Q: The target is Protein Ves: MEYFDMRKMSVNLWRNAAGETREICTFPPAKRDFYWRASIASIAANGEFSLFPGMERIVTLLEGGEMLLESADRFNHTLKPFQPFAFAADQVVKAKLTAGQMSMDFNIMTRLDVCKAKVRIAERTFTTFGSRGGVVFVINGAWQLGDKLLTTDQGACWFDGRHTLRLLQPQGKLLFSEINWLAGHSPDQVQ

The starting nanobody, numbered sequentially along its chain, is: QVQLQESGGGLVQAGGSLRLSCAASGRTYRVFAMGWFRQAPGKEREFVAAILNIGGKTYDADSVKGRFAISRDNAKNTVYLQMNSLKPEDTAVYYCAASRSNDGIRSPESYEYWGQGTQVTVSS

Computed backbone of the complex, before any changes:
Amino acid sequence: MEYFDMRKMSVNLWRNAAGETREICTFPPAKRDFYWRASIASIAANGEFSLFPGMERIVTLLEGGEMLLESADRFNHTLKPFQPFAFAADQVVKAKLTAGQMSMDFNIMTRLDVCKAKVRIAERTFTTFGSRGGVVFVINGAWQLGDKLLTTDQGACWFDGRHTLRLLQPQGKLLFSEINWLAGHSPDQVQ
Amino acid sequence: QVQLQESGGGLVQAGGSLRLSCAASGRTYRVFAMGWFRQAPGKEREFVAAILNIGGKTYDADSVKGRFAISRDNAKNTVYLQMNSLKPEDTAVYYCAASRSNDGIRSPESYEYWGQGTQVTVSS
């Protein structure tokens, strides 16, 4: 179990200075050649997503301006708050800020044909299904995870186990991403 | 919530230098820009300088060009205003400000968070 807080995370500036990335976790942990990765991006100008051949990316707008995502022969999509959008990360995808405001986005990348992510917004207490990977990020409210209290802009990631996220107040919103390993693949085999 | 605290103001002779500091705390990662404004008695609040949180691009008022420099220490969430070649007309209360939006970076109306101000007095 790895806890994170946006107030304390290291920031990686993009080469084009159009944005910055805060990495949440990778599997395997702290590896460049990962099977899945979670991060938060802050995007301040129009630009392109980095290419990751063999990966799928799911992007979820958390706060700020809506973005138009364009891939010339694949899609034009307006990314709206809390609505995850998936695309193959080997494509050139341009991001355009529609309101001129900085956007903040949750990103999860998974290796095609090995594992798959799902992203949803939880507004009630839930227990995970024991998938071999997960990430939570608190949008608002107070959430209990084991002995840890998580509030706005805090979260956790894990690689195994069942976890209960308890909402301690009548209102709350939490992003939950789970990682499921496809048939013939296991995190134990990728040591 | 972003909280801003200025320091480094004081009395200085014309031609001298001061360095103002603005320490930011709270949800600073949601700030688009930080800047400095000043207000002399009986006058409107005037833009001095600003710096973007991402990329670090800077903006200066014409009245301070070549004399003042804004900078940022990312590790400390602190913005600095280096003021050189100070003139009596630079005498004012200097305010640190932070904005979550990129519209009107030179306009005080575009800034949601303000410090309490620090007095700078330049004697002739």

A: All structures and binding effects described here are computed predictions rather than measurements.

Q: The first design changes the binder's Ile54 to Ser in CDR2 and Arg100 to His in CDR3. Ile54 rests against target Gly19, Glu20 and Ala44, while Arg100 forms a salt bridge with target Glu63. What happens?

A: Predicted binding is sharply reduced, and no reliable pose emerges. Serine offers little hydrophobic surface and histidine is mostly uncharged, so either could be responsible.

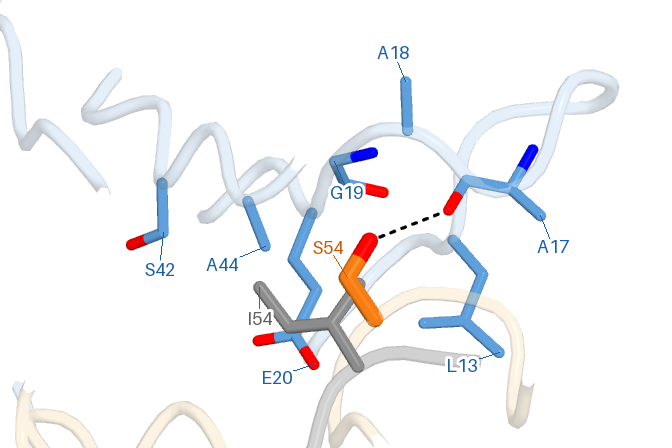
Binder Ile54 to Ser near target Gly19, Glu20 and Ala44, with the old side chain gray, the new one orange and target residues blue. Throughout, dashed lines are the polar contacts of just the one model drawn; some don't hold up in repeat predictions, and the text doesn't count them.

Q: What about Val31 to Arg in CDR1, with Arg100 to Asn? Binder Val31 only grazes target Met102, and Arg100 pairs with target Glu63.

A: The calculation disfavors this design and cannot place it with confidence. Asparagine cannot keep the salt bridge, though the bulky new arginine may also contribute.

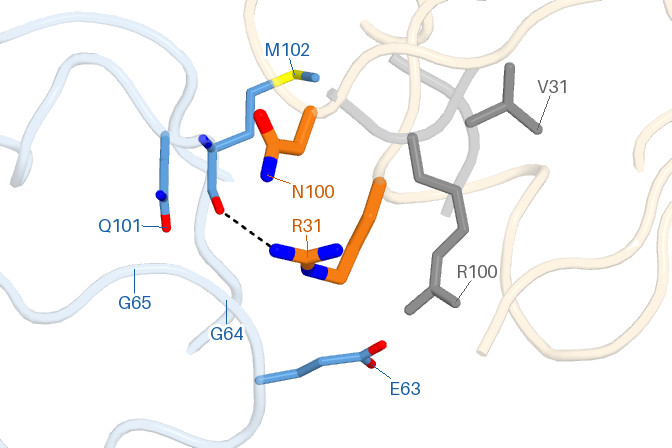
Binder Val31 to Arg and Arg100 to Asn near target Glu63, Gln101 and Met102.

Q: Binder Arg30, in CDR1, contacts target Met104 and forms salt bridges with Glu63 and Asp153. How does Arg30 to Pro fare alongside Ile54 to Leu, at the target's Gly19, Glu20 and Ala44 patch?

A: The pair is predicted to be very damaging, leaving the pose uncertain. Proline removes a charge and constrains the backbone, while leucine branches differently from isoleucine. Their effects cannot be separated here.

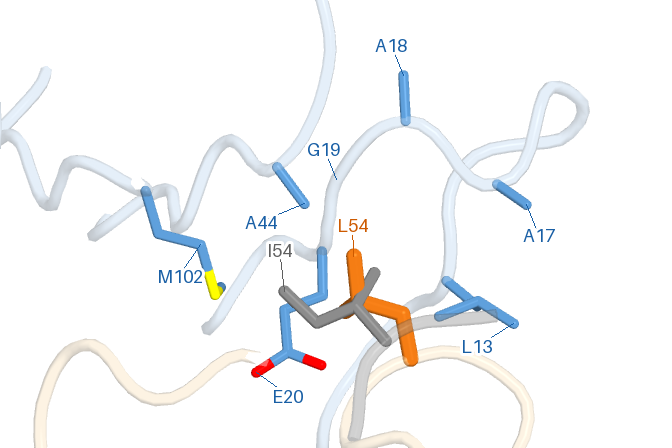
Binder Ile54 to Leu near target Gly19, Glu20, Ala44 and Met102.

Q: Binder Tyr29, also in CDR1, lies against target Met6, Arg7 and Asp153, hydrogen bonding to the aspartate. Suppose we combine Tyr29 to Pro with Arg30 to Ser, at that salt-bridging neighbor?

A: This is predicted to weaken binding, with no dependable pose. Losing the aromatic ring, the hydroxyl or the neighboring charge could each matter, as could stiffening the loop.

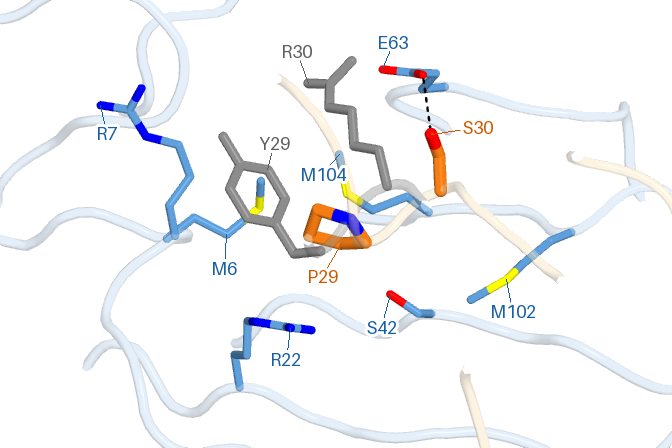
Binder Tyr29 to Pro and Arg30 to Ser near target Met6, Arg7, Glu63 and Met104.

Q: And Ile54 to Val alone, where the binder meets target Gly19, Glu20 and Ala44?

A: Predicted binding is reduced, and the pose is unresolved. Valine is just one carbon shorter, which suggests that this patch needs isoleucine's reach and shape. The original design remains the parent.

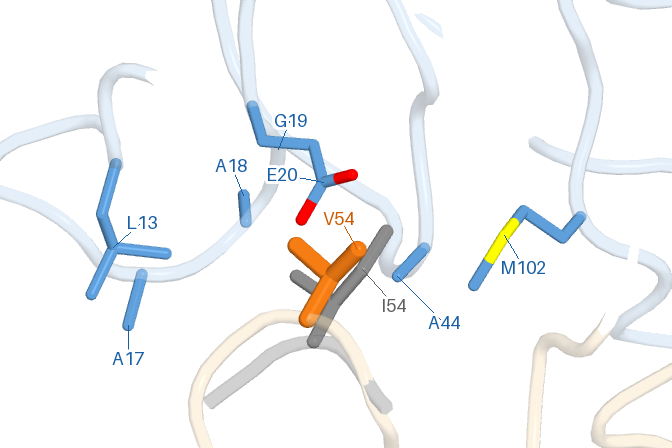
Binder Ile54 to Val near target Gly19, Glu20 and Ala44.

Q: Next come Val31 to Leu and, in CDR3, Asn102 to Phe. Binder Val31 brushes target Met102, while Asn102 touches target Gly100 and hydrogen bonds to its backbone.

A: The calculation favors this design, which becomes the parent. Binder Phe102 lies against target Leu97, Gly100 and Gln101, with a backbone-to-backbone hydrogen bond to Gly100, whose backbone binder Ser101 now also bonds. Leu31 still makes only glancing contact. The ring's broader packing is a plausible cause, although neither mutation is tested alone.

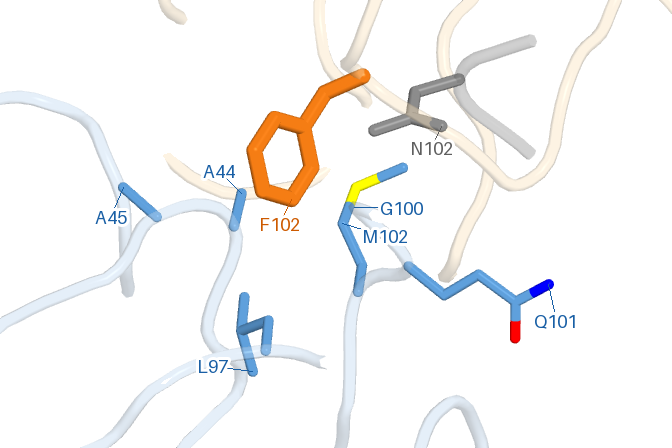
Binder Asn102 to Phe near target Leu97, Gly100 and Gln101.

Q: What of Ile54 to Arg with Gly55 to Arg in CDR2? In this parent, Ile54 contacts target Gly19, Glu20, Ser42, Ala44 and Met102, while Gly55 skims target Leu13 and Ala17.

A: Predicted binding falls steeply, without a trustworthy pose. Two long, charged side chains probably fit poorly against this patch of mostly small residues, and replacing glycine may strain the loop.

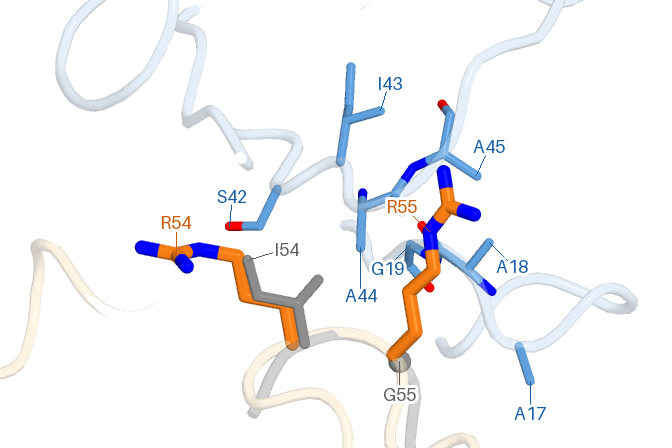
Binder Ile54 to Arg and Gly55 to Arg, overlaid on the parent's pose, near target Ala17, Gly19, Ser42 and Ala44.

Q: Binder Phe32, in CDR1, makes only slight contact with target Met102. What does Phe32 to Asn do?

A: It is predicted to be tolerated, with little change, and is not carried forward. Asn32 settles against target Met102. Binder Asp103 gains contact with target Gly100, while Ser101 loses its hydrogen bond there. The ring seems dispensable in this parent.

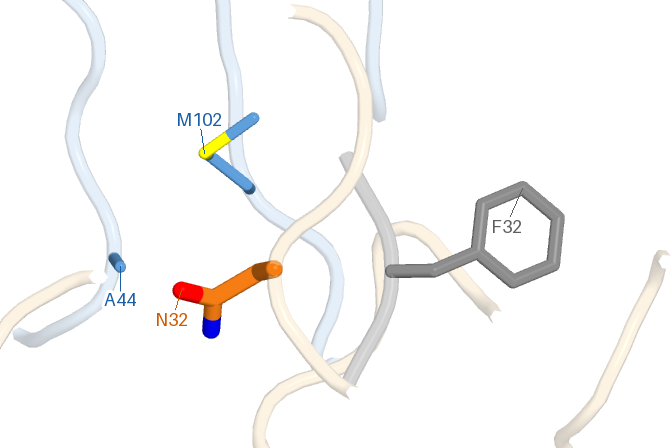
Binder Phe32 to Asn near target Ala44 and Met102.

Q: How about Arg30 to Ser with Phe102 to Asn? Binder Arg30 pairs with target Glu63 and Asp153, and Phe102 covers target Leu97, Gly100 and Gln101.

A: Predicted binding is essentially unchanged, so the parent stays. The pose shifts: Ser30 lightly touches target Met6, Ser42 and Met104, Asn102 meets target Met102, and Ser101 loses its hydrogen bond. Binder Arg27 gains contacts with target Met104 and Asp153 and bonds to the backbone of Ile139, which may offset the losses.

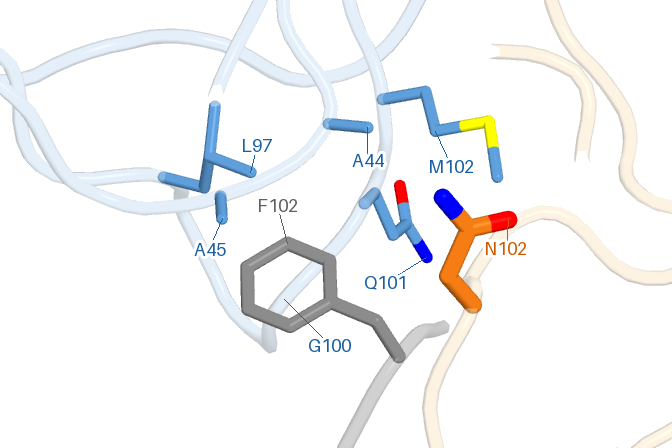
Binder Phe102 to Asn near target Leu97, Gly100 and Met102.

Q: Another design pairs Arg30 to Asp with Ala33 to Phe in CDR1. Arg30 has its salt bridges to target Glu63 and Asp153, whereas Ala33 has no consistent target contact.

A: The calculation strongly disfavors it and finds no convincing pose. Aspartate would likely be repelled by the target's acids, and phenylalanine may crowd the binder's own loops.

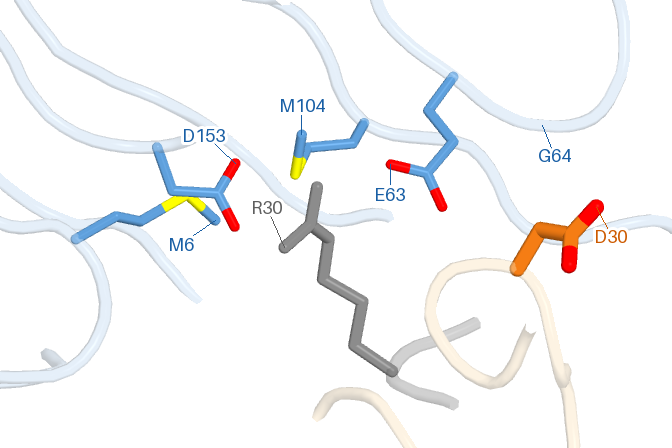
Binder Arg30 to Asp, overlaid on the parent's pose, near target Glu63, Met104 and Asp153.

Q: What about Phe102 to Arg alone, where the binder's ring meets target Leu97, Gly100 and Gln101?

A: This is predicted to strengthen binding, giving a new parent. Arg102 keeps those contacts and the backbone bond with Gly100, and adds a hydrogen bond to the backbone of target Ala99. Binder Arg27 picks up target Thr152, while Ser101 loses its bond. Arginine probably suits this target loop because its long stem packs while its tip donates hydrogen bonds.

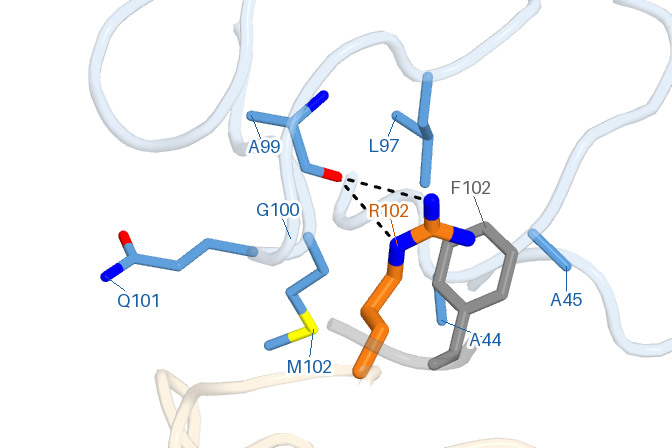
Binder Phe102 to Arg near target Leu97, Ala99, Gly100 and Gln101.

Q: And Arg30 to Pro by itself? The binder's arginine still pairs with target Glu63 and Asp153.

A: Predicted binding is greatly reduced. Pro30 touches target Met104 but forms no salt bridges, and binder Arg102 loses contact with target Gln101. Binder Arg27 leaves target Thr152 and pairs with Glu63, and Ile54 gains target Met102. Since a design with serine here was tolerated, proline's backbone constraint may matter beyond the lost charge.

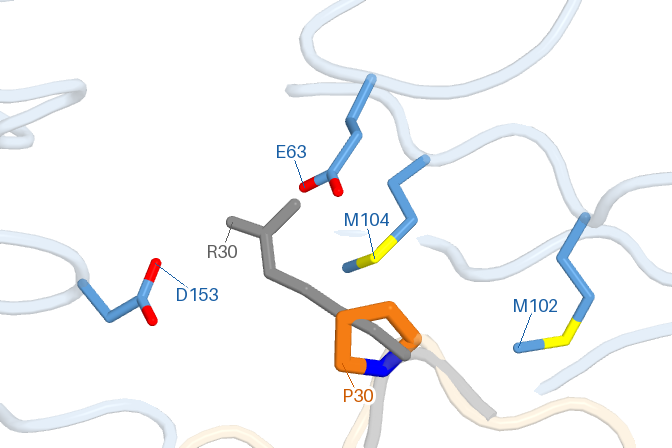
Binder Arg30 to Pro near target Glu63, Met104 and Asp153.

Q: Neither binder Met34 in CDR1 nor Leu52 in CDR2 touches the target consistently. What follows from Met34 to Glu with Leu52 to Arg?

A: The pair is predicted to be advantageous, and this becomes the parent. Neither new residue makes steady target contact. Elsewhere, binder Arg27 trades target Thr152 for a salt bridge with Glu63, and Ile54 contacts target Met102. Binder Arg30 bonds to the backbone of that methionine but releases target Asp153. The effect may be indirect, through loop positioning, but the contacts do not establish why.

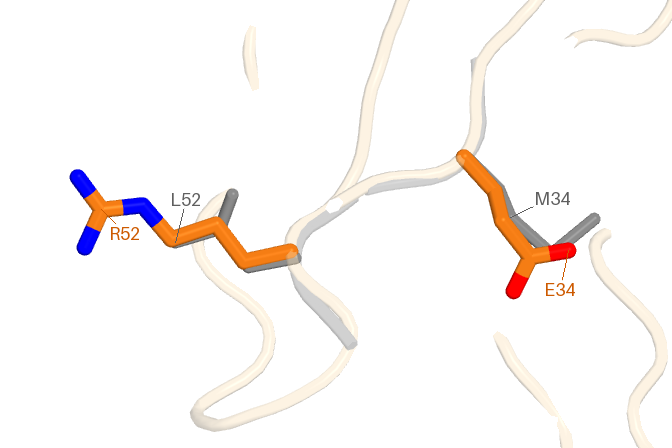
Binder Met34 to Glu and Leu52 to Arg, with no target residue close enough to be drawn.

Q: How does Tyr29 to Arg with Arg100 to Phe fare? Binder Tyr29 still engages target Met6, Arg7 and Asp153, while Arg100 now rests against target Gln101.

A: It is predicted to weaken binding severely, and no clear pose is found. An arginine at 29 might be repelled by target Arg7, but the mutation at 100 could also be responsible.

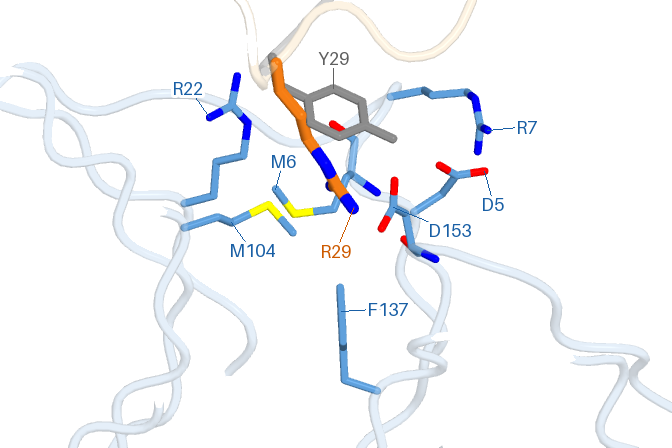
Binder Tyr29 to Arg, overlaid on the parent's pose, near target Met6, Arg7 and Asp153.

Q: What does Arg102 to Asn do? Binder Arg102 now lies along target Leu97, Gly100, Gln101 and Met102, and bonds to the backbones of Ala44, Thr98 and Gly100.

A: It is predicted to be highly damaging. Asn102 holds only target Gly100. Binder Arg30 and Arg100 regain salt bridges with target Asp153 and Glu63 respectively, but lose their links to target Met102 and Gln101. Asparagine seems too short to span the site that arginine fills in this parent.

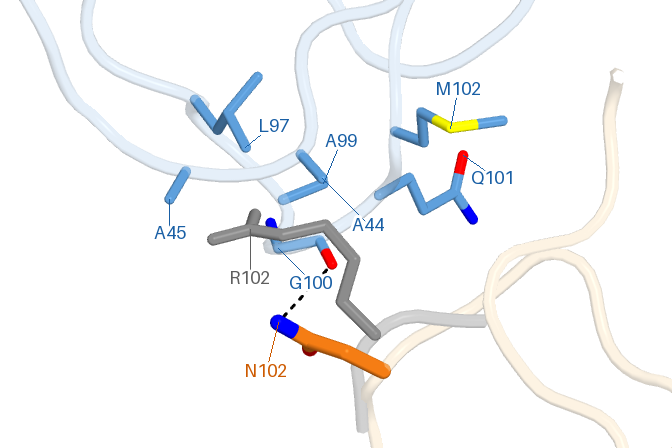
Binder Arg102 to Asn near target Ala44, Leu97, Gly100 and Gln101.

Q: Which design is best overall?

A: The one carrying Val31 to Leu, Met34 to Glu, Leu52 to Arg and Asn102 to Arg. Its predicted binding is much improved over the start, and its interface is modelled with confidence.

Its sequence is: QVQLQESGGGLVQAGGSLRLSCAASGRTYRLFAEGWFRQAPGKEREFVAAIRNIGGKTYDADSVKGRFAISRDNAKNTVYLQMNSLKPEDTAVYYCAASRSRDGIRSPESYEYWGQGTQVTVSS

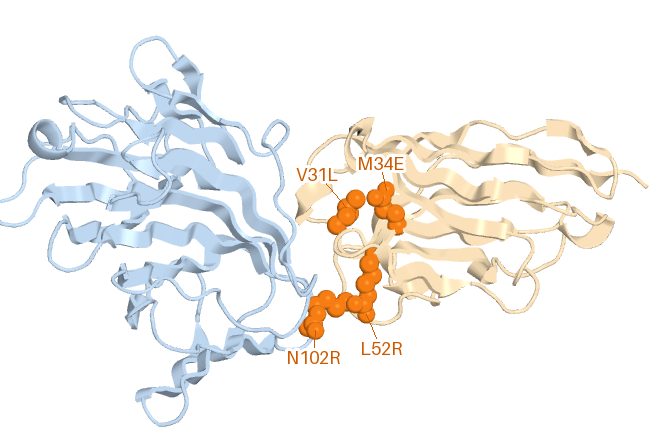
The final complex, with the target pale blue, the binder pale orange and side chains that differ from the start as orange spheres.

Q: What does this target want from a binder?

A: The predictions favor arginine at binder position 102, long enough to pack along the target's Leu97 to Met102 loop while hydrogen bonding to backbone groups. They favor isoleucine at 54, against target Gly19, Glu20, Ser42, Ala44 and Met102, where even valine falls short.

In CDR1, the best design presents Arg27 and Arg30 to the acidic patch of target Glu63 and Asp153, with Tyr29 against target Met6, Arg7 and Asp153. Binder Tyr29 and Arg100 look worth keeping, though each is only replaced alongside another mutation. Position 32 appears more permissive, and Glu34 and Arg52 are supported only as a pair.

The predictions argue against proline at 30, shortening Arg102 to asparagine and, less conclusively, an acid at 30 or bulky charged residues at 54 and 55.